# A nanobody against the sulfurtransferase TusA

The binder covers a mostly helical surface of TusA, a sulfurtransferase from Alphaproteobacteria. Prolines and other nonpolar residues lie there among charged and polar ones, with short stretches of loop completing the site.

Target sequence: MKDSVENYEIILDTSGTECPIPVLKARRLTSTLKDGTIVKIIATDPLAEADFQHYCSQSNYEYLSCHKQNGKIIIRYKFKNI

Starting nanobody (VHH): EVQVVESGGGLVQPGGSLRLSCAASGFSVSAPGIYLGWYRQAPGNQHERVAIILGDGSASYPDSVKGRFTISRDNAKNTGYLQMNSLKSEDTAVYYCAAIDFSRGWDVYWGQGTQVTVSS

Computed backbone of the complex, before any changes:
């Protein structure tokens, strides 16, 4: 696997929305992403961690991390385009 | 083909109760890749989720209805339910059932809606 670019991070703020909306927004974003892009999700729905674990598993994206910060859920995963 | 149909809405006095039904076809309401949720929309507002039940049977509610609303499902009838107790005028809305299939690309299937009116 060839990675000739720096890690690129896109931030998607889904605060104030509830399942299924955060994942649907992330799915719509994929048409604009480069392979290897790290997506940082900001969420307030307590279901977001489980939702993005499922989304990454079904999409074969690399789930990286989840932590809480300032009352929000911060999720990172790596987009893969093939 | 996945389909859900709501029923059980109506007019009720404040403090009253209603049970909404969500009849499912084309999937099992207890399938692990399916969430079943209840959403409501009052005129001039966006959809608000009022209950969701996950594939493992656990349920989640916003503070606005927690302790008053209960989501459940009956596998034998392939039907989900929303029990609404201690109803308030602010609960007046069209209520929608949604099936969320996260195993097949996060497809969301909405019902047609059922009106709940809480009025004295």
């Amino acid at each position: 696997m060839k990675d000739s670019v720096e890690n690129y991070e896109i931030i998607l703020d889904t605060s104030g929305t509830e399942c299924p909306i955060p994942v649907l927004k992330a799915r719509r974003l994929t048409s604009t992403l480069k392979d290897g892009t790290i997506v940082k999700i900001i969420a307030t729905d307590p279901l977001a961690e489980a939702d993005f674990q499922h989304y990454c598993s079904q999409s074969n994206y690399e789930y990286l991390s989840c932590h809480k910060q300032n009352g929000k859920i911060i999720i990172r995963y790596k987009f893969k385009n093939i | 083909e996945v389909q859900v149909v709501e029923s059980g809405g109506g007019l009720v006095q404040p403090g009253g109760s209603l049970r909404l039904s969500c009849a499912a076809s084309g999937f099992s309401v207890s399938a692990p890749g399916i969430y079943l949720g209840w959403y409501r929309q009052a005129p001039g507002n966006q959809h608000e989720r009022v209950a969701i039940i996950l594939g493992d049977g656990s349920a989640s509610y916003p503070d606005s209805v927690k302790g008053r609303f209960t989501i459940s499902r009956d596998n034998a009838k392939n039907t989900g339910y929303l029990q609404m107790n201690s109803l308030k005028s602010e609960d007046t809305a069209v209520y929608y059932c949604a099936a969320i299939d996260f195993s097949r690309g996060w497809d969301v299937y909405w019902g047609q809606g059922t009106q709940v009116t809480v009025s004295s």

Numbering is sequential along each chain and follows no antibody scheme. All structures and outcomes here come from computation, with none measured by experiment. Each step makes one change to the running best, initially the starting nanobody.

## The CDR3 and CDR2 loops

Problem 1: Does changing F to L at position 102, in CDR3, hurt or help binding?

Solution: Neither, by prediction, so the running best stays. Leucine rests against target H54 just as phenylalanine does, which suggests that this contact needs no aromatic ring.

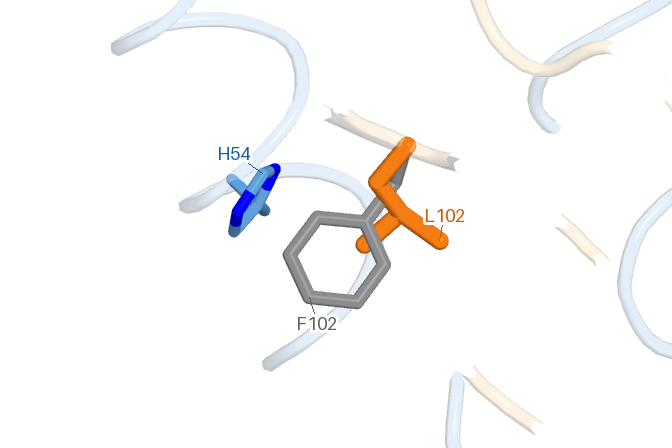
F to L at position 102 beside target H54, with the old side chain gray, the new one orange and target residues blue. In every panel, a dashed line is a polar contact in that particular model; the text follows the consensus of the predictions, so the two can differ.

Problem 2: Were the binder to carry W to F at position 106, in CDR3, how would it fare?

Solution: Likely on par with the running best, which keeps W106. The smaller ring still meets target P20, V23 and D51, and the backbone still hydrogen bonds to target R27. Contact with target Y55 disappears, and binder Y35 leaves target C19, at no evident cost in this design.

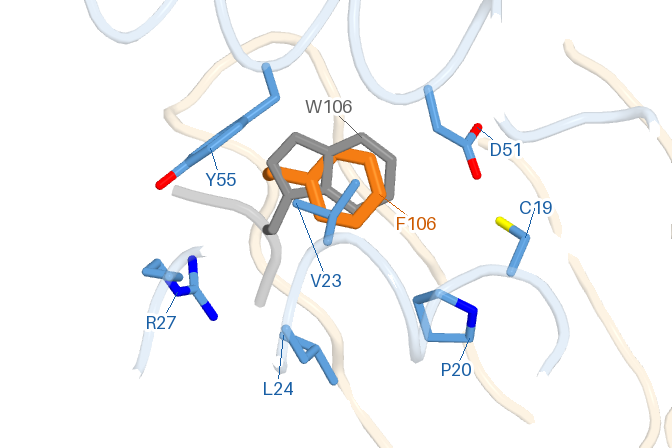
W to F at position 106 among target residues including P20, V23, D51 and Y55.

Problem 3: How would S to Y at position 60, in CDR2, alter engagement with the target?

Solution: It greatly strengthens predicted engagement, and Y60 joins the running best. Serine has no steady partner, whereas tyrosine reaches target P46 and L47. Covering these nonpolar side chains plausibly explains the gain.

Other contacts adjust too. Binder Y35 now meets target L47, binder W106 meets target H54, and the backbone of binder F102 hydrogen bonds to target Q58. Hydrogen bonds are lost between binder Y39 and the target C19 backbone, and between the binder R49 backbone and target E18.

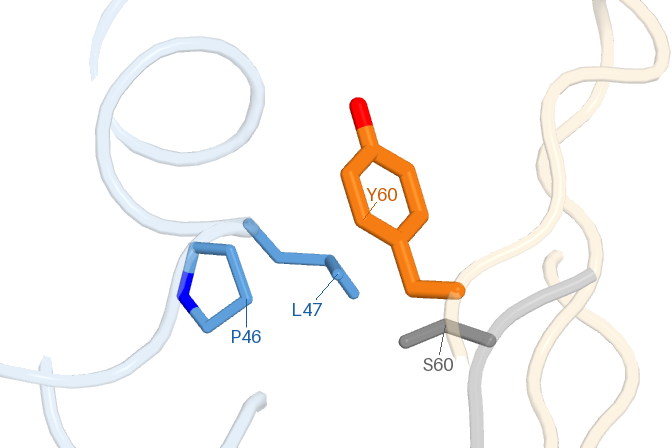
S to Y at position 60 beside target P46 and L47.

## CDR3 around target P20 and H54

Problem 4: Does I to L at position 100, in CDR3, help binding or hurt it?

Solution: It hurts predicted binding badly, so I100 stays. Both isomers touch target C19 and P20, but with leucine, binder Y35 loses its hydrogen bond to target D51 and binder W106 leaves P20. Binder Y39 does regain its bond to the C19 backbone. Moving the side chain's branch point may unsettle its neighbours.

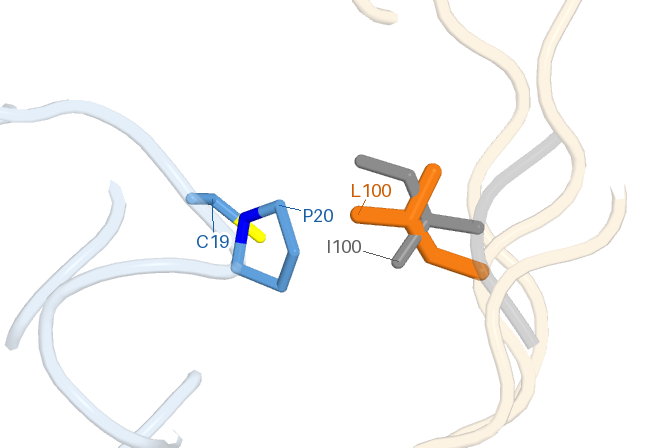
I to L at position 100 beside target C19 and P20.

Problem 5: With V to M at position 108, in CDR3, how would the binder fare?

Solution: Likely better than the running best, and M108 is carried forward. Both residues lie against target P20, so the contacts alone do not explain the gain. The longer, more flexible methionine may fit the proline ring more closely.

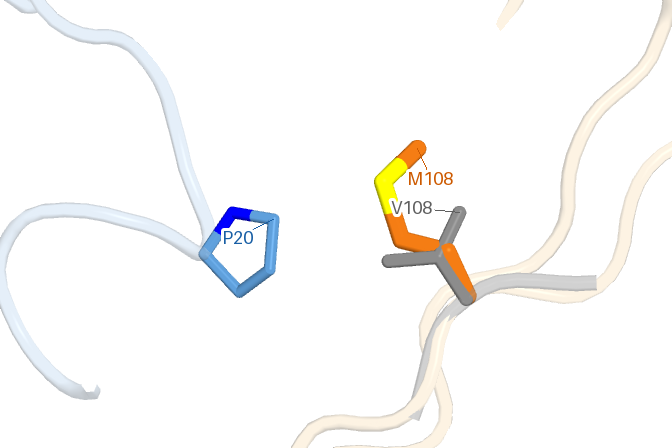
V to M at position 108 beside target P20.

Problem 6: How would F to L at position 102 affect engagement now that Y60 and M108 are present?

Solution: It strengthens modelled engagement, and L102 enters the running best. Leucine keeps both the contact with target H54 and the backbone hydrogen bond to target Q58, leaving no obvious cause. The same change is neutral in step 1, so its value appears to depend on the surrounding design.

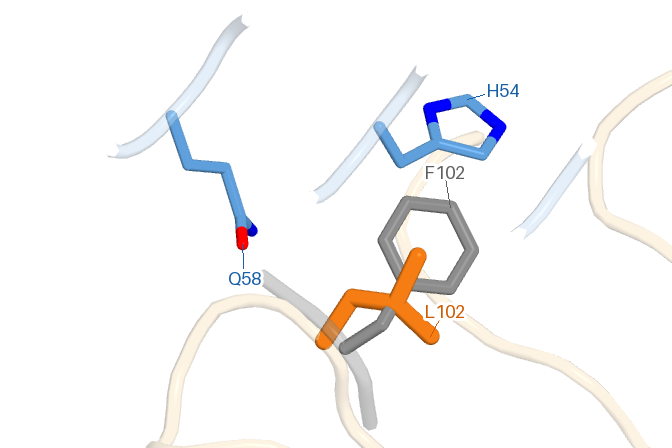
F to L at position 102 beside target H54 and Q58.

## The aromatic residues at binder positions 106 and 60

Problem 7: Does W to L at position 106 hurt or help binding?

Solution: It is predicted to hurt greatly, and W106 stays. In the running best, tryptophan touches target C19, P20, V23, D51, H54 and Y55 and hydrogen bonds to Q58. The leucine variant cannot be placed reliably on the target, perhaps because so small a side chain cannot span that surface.

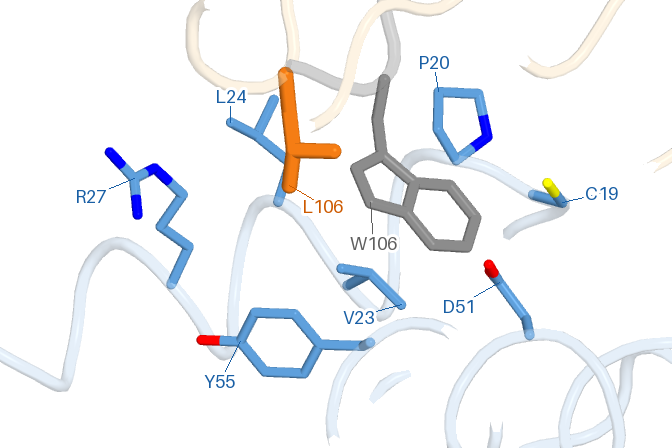
W to L at position 106 among target residues including P20, V23, D51 and Y55.

Problem 8: Were the binder to carry W to K at position 106, how would it compare?

Solution: Likely far worse than the running best, so the change is dropped. No trustworthy binding arrangement emerges. Lysine is long but narrow, and it would presumably bring a charge to the partly nonpolar patch around target P20 and V23 that tryptophan covers.

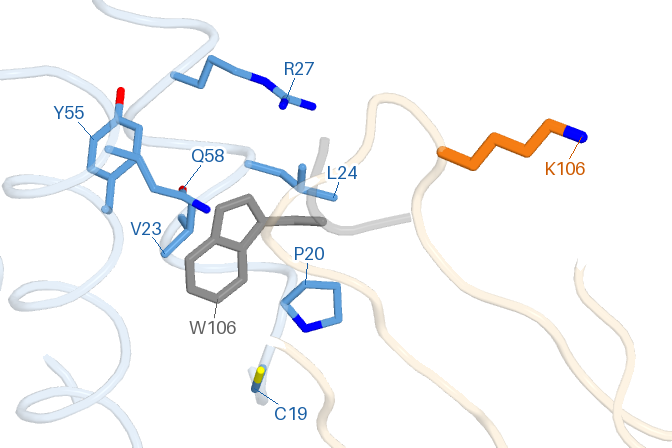
W to K at position 106, laid onto the earlier design's pose, with target residues including P20, V23, R27 and Y55.

Problem 9: What would Y to R at position 60 do to engagement?

Solution: It sharply weakens predicted engagement, and Y60 remains. Arginine still reaches target L47 but gives up P46. Binder Y35 also loses target L47, and binder W106 loses target C19. A flexible, charged side chain seems a poor substitute for a ring on this nonpolar patch.

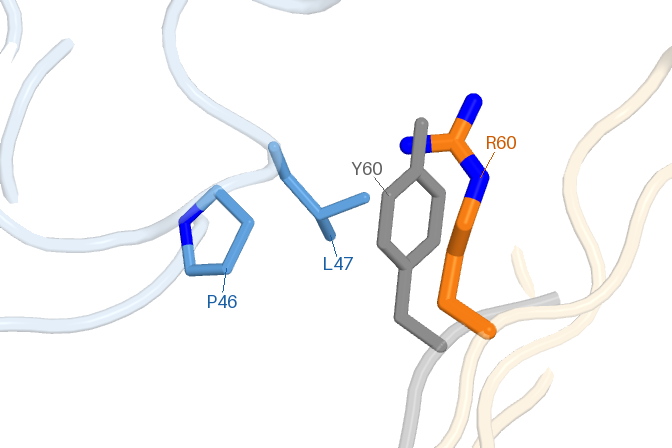
Y to R at position 60 beside target P46 and L47.

Problem 10: Does W to F at position 106 help or hurt in the current running best?

Solution: It hurts computed binding severely, so tryptophan is retained. Phenylalanine holds on to target P20, V23, D51 and Y55 but loses C19, H54 and the hydrogen bond to Q58. Tryptophan reaches more of the target here than in step 2, which may be why the once neutral change is now costly.

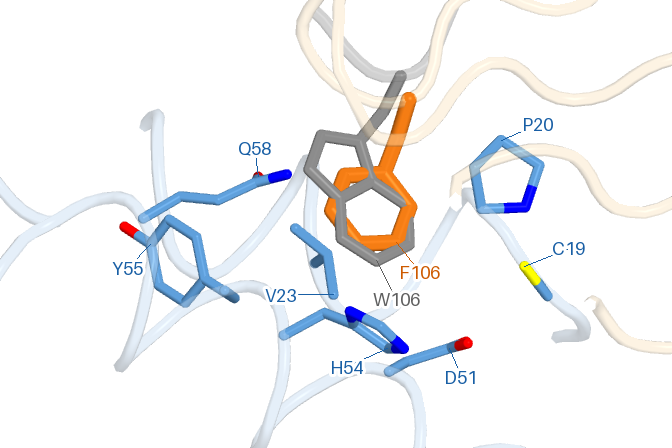
W to F at position 106 among target residues including C19, P20, H54 and Q58.

## The edge at target Q58 and the nonpolar patches

Problem 11: With S to Q at position 103, in CDR3, how would the binder fare?

Solution: Likely level with the running best, which keeps S103. Serine only grazes target Q58, and glutamine does no more despite its extra length.

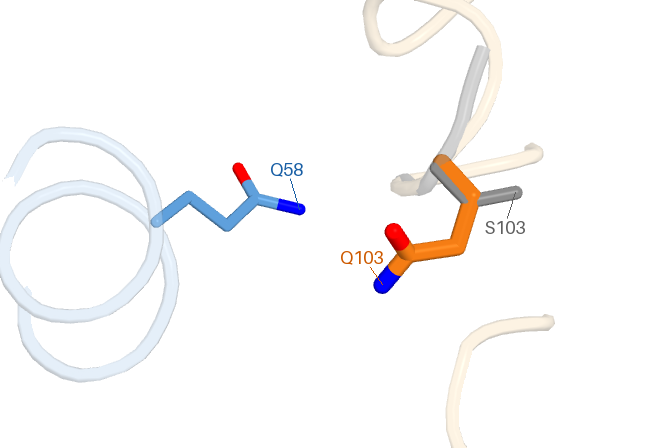
S to Q at position 103 beside target Q58.

Problem 12: How would S to L at position 103 alter engagement?

Solution: It greatly weakens expected engagement and is set aside. The variant has no dependable placement, a result that serine's faint contact with target Q58 does not explain. Since glutamine is tolerated, the position may favor polar side chains, with size mattering less.

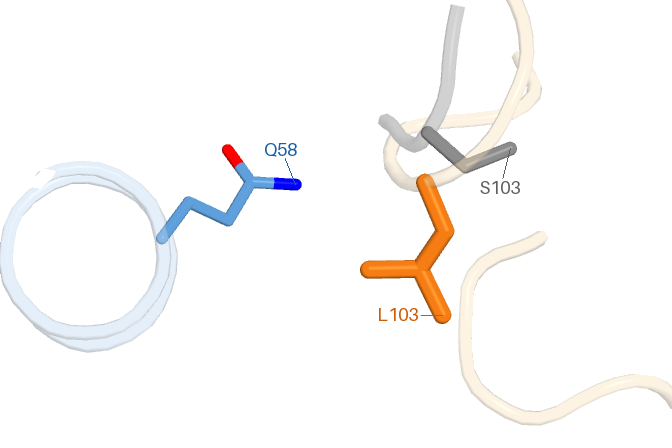
S to L at position 103, laid onto the earlier design's pose, beside target Q58.

Problem 13: Does I to V at position 100 hurt or help binding?

Solution: It is predicted to hurt a great deal, so I100 stays. Valine still touches target C19 and P20, but binder Y60 loses target P46 and binder W106 loses C19. Valine branches like isoleucine but is one carbon smaller, suggesting that volume here helps to seat other parts of the binder.

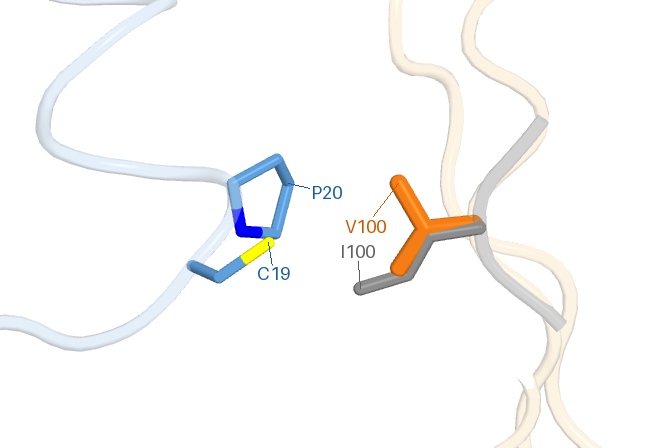
I to V at position 100 beside target C19 and P20.

Problem 14: Were the binder to carry I to L at position 100, now alongside L102 and M108, how would it fare?

Solution: Likely far worse than the running best, which again keeps isoleucine. The binder shifts on the target, and leucine meets target P20 and L24 instead of C19 and P20. Binder Y35 picks up target P20 and D51, and binder R49 hydrogen bonds to the C19 backbone, but binder Y35, I52 and L54 all lose target L47. Together with steps 4 and 13, this suggests that both the shape and the size of isoleucine matter.

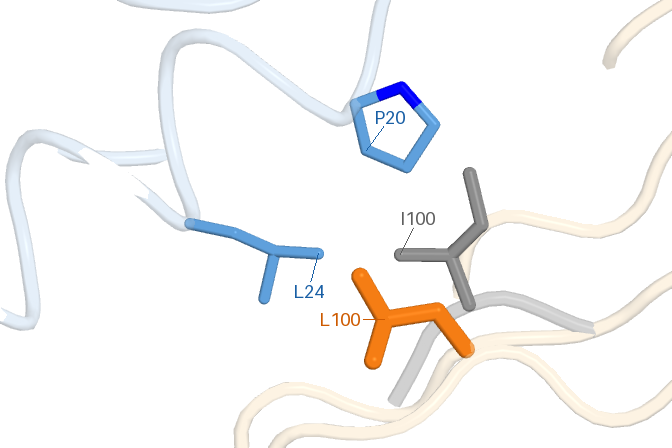
I to L at position 100, with the old binder laid onto the new pose, beside target P20 and L24.

Problem 15: How would Y to F at position 60 affect engagement?

Solution: It leaves predicted engagement about the same, and Y60 stays. Phenylalanine covers target P46 and L47 as tyrosine does, so the ring appears to do the work, with little help from the hydroxyl.

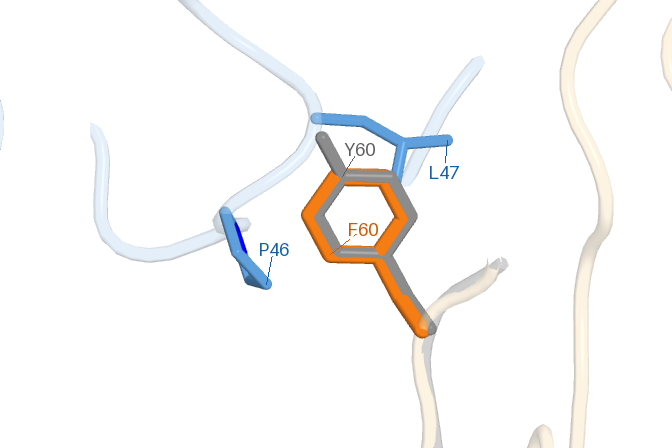
Y to F at position 60 beside target P46 and L47.

Problem 16: Does L to D at position 102 help binding or hurt it?

Solution: It hurts modelled binding greatly, and L102 is kept. Leucine lies against target H54 while its backbone bonds to target Q58, whereas the aspartate variant finds no convincing position. A short, charged side chain probably cannot supply the nonpolar surface that leucine and phenylalanine both offer.

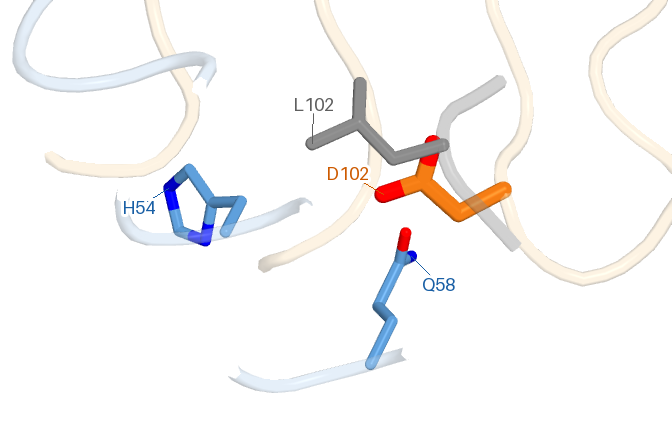
L to D at position 102, laid onto the earlier design's pose, beside target H54 and Q58.

## The whole interface

The best design overall carries S to Y at position 60, F to L at position 102 and V to M at position 108. It is predicted to bind far better than the start, and its interface is modelled with confidence.

Final sequence: EVQVVESGGGLVQPGGSLRLSCAASGFSVSAPGIYLGWYRQAPGNQHERVAIILGDGSAYYPDSVKGRFTISRDNAKNTGYLQMNSLKSEDTAVYYCAAIDLSRGWDMYWGQGTQVTVSS

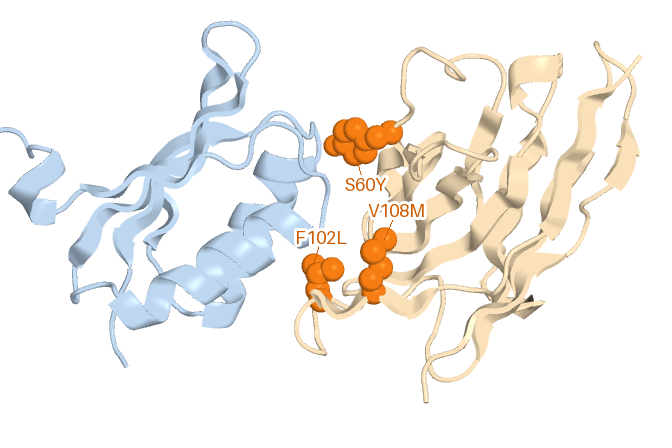
The final complex, with the target pale blue, the binder pale orange and side chains that differ from the start as orange spheres.

What does this target want from a binder? The predictions favor tryptophan at binder position 106, spanning the surface from target P20 to Y55, and isoleucine at 100 against target C19 and P20. They favor an aromatic ring, tyrosine or phenylalanine, at 60 over target P46 and L47, along with methionine at 108 on target P20 and leucine at 102 on target H54.

Several untested positions support these in the model. Binder Y35 hydrogen bonds to target D51, binder R49 forms a salt bridge with target D45, binder I52 and L54 lie against target L47, and the binder G105 backbone bonds to target R27.

In this setting, the predictions disfavor smaller side chains at binder position 106, even close relatives of isoleucine at 100, and leucine in place of a polar residue at 103. They also count against each charged replacement tried at a packing position: arginine at 60, aspartate at 102 and lysine at 106.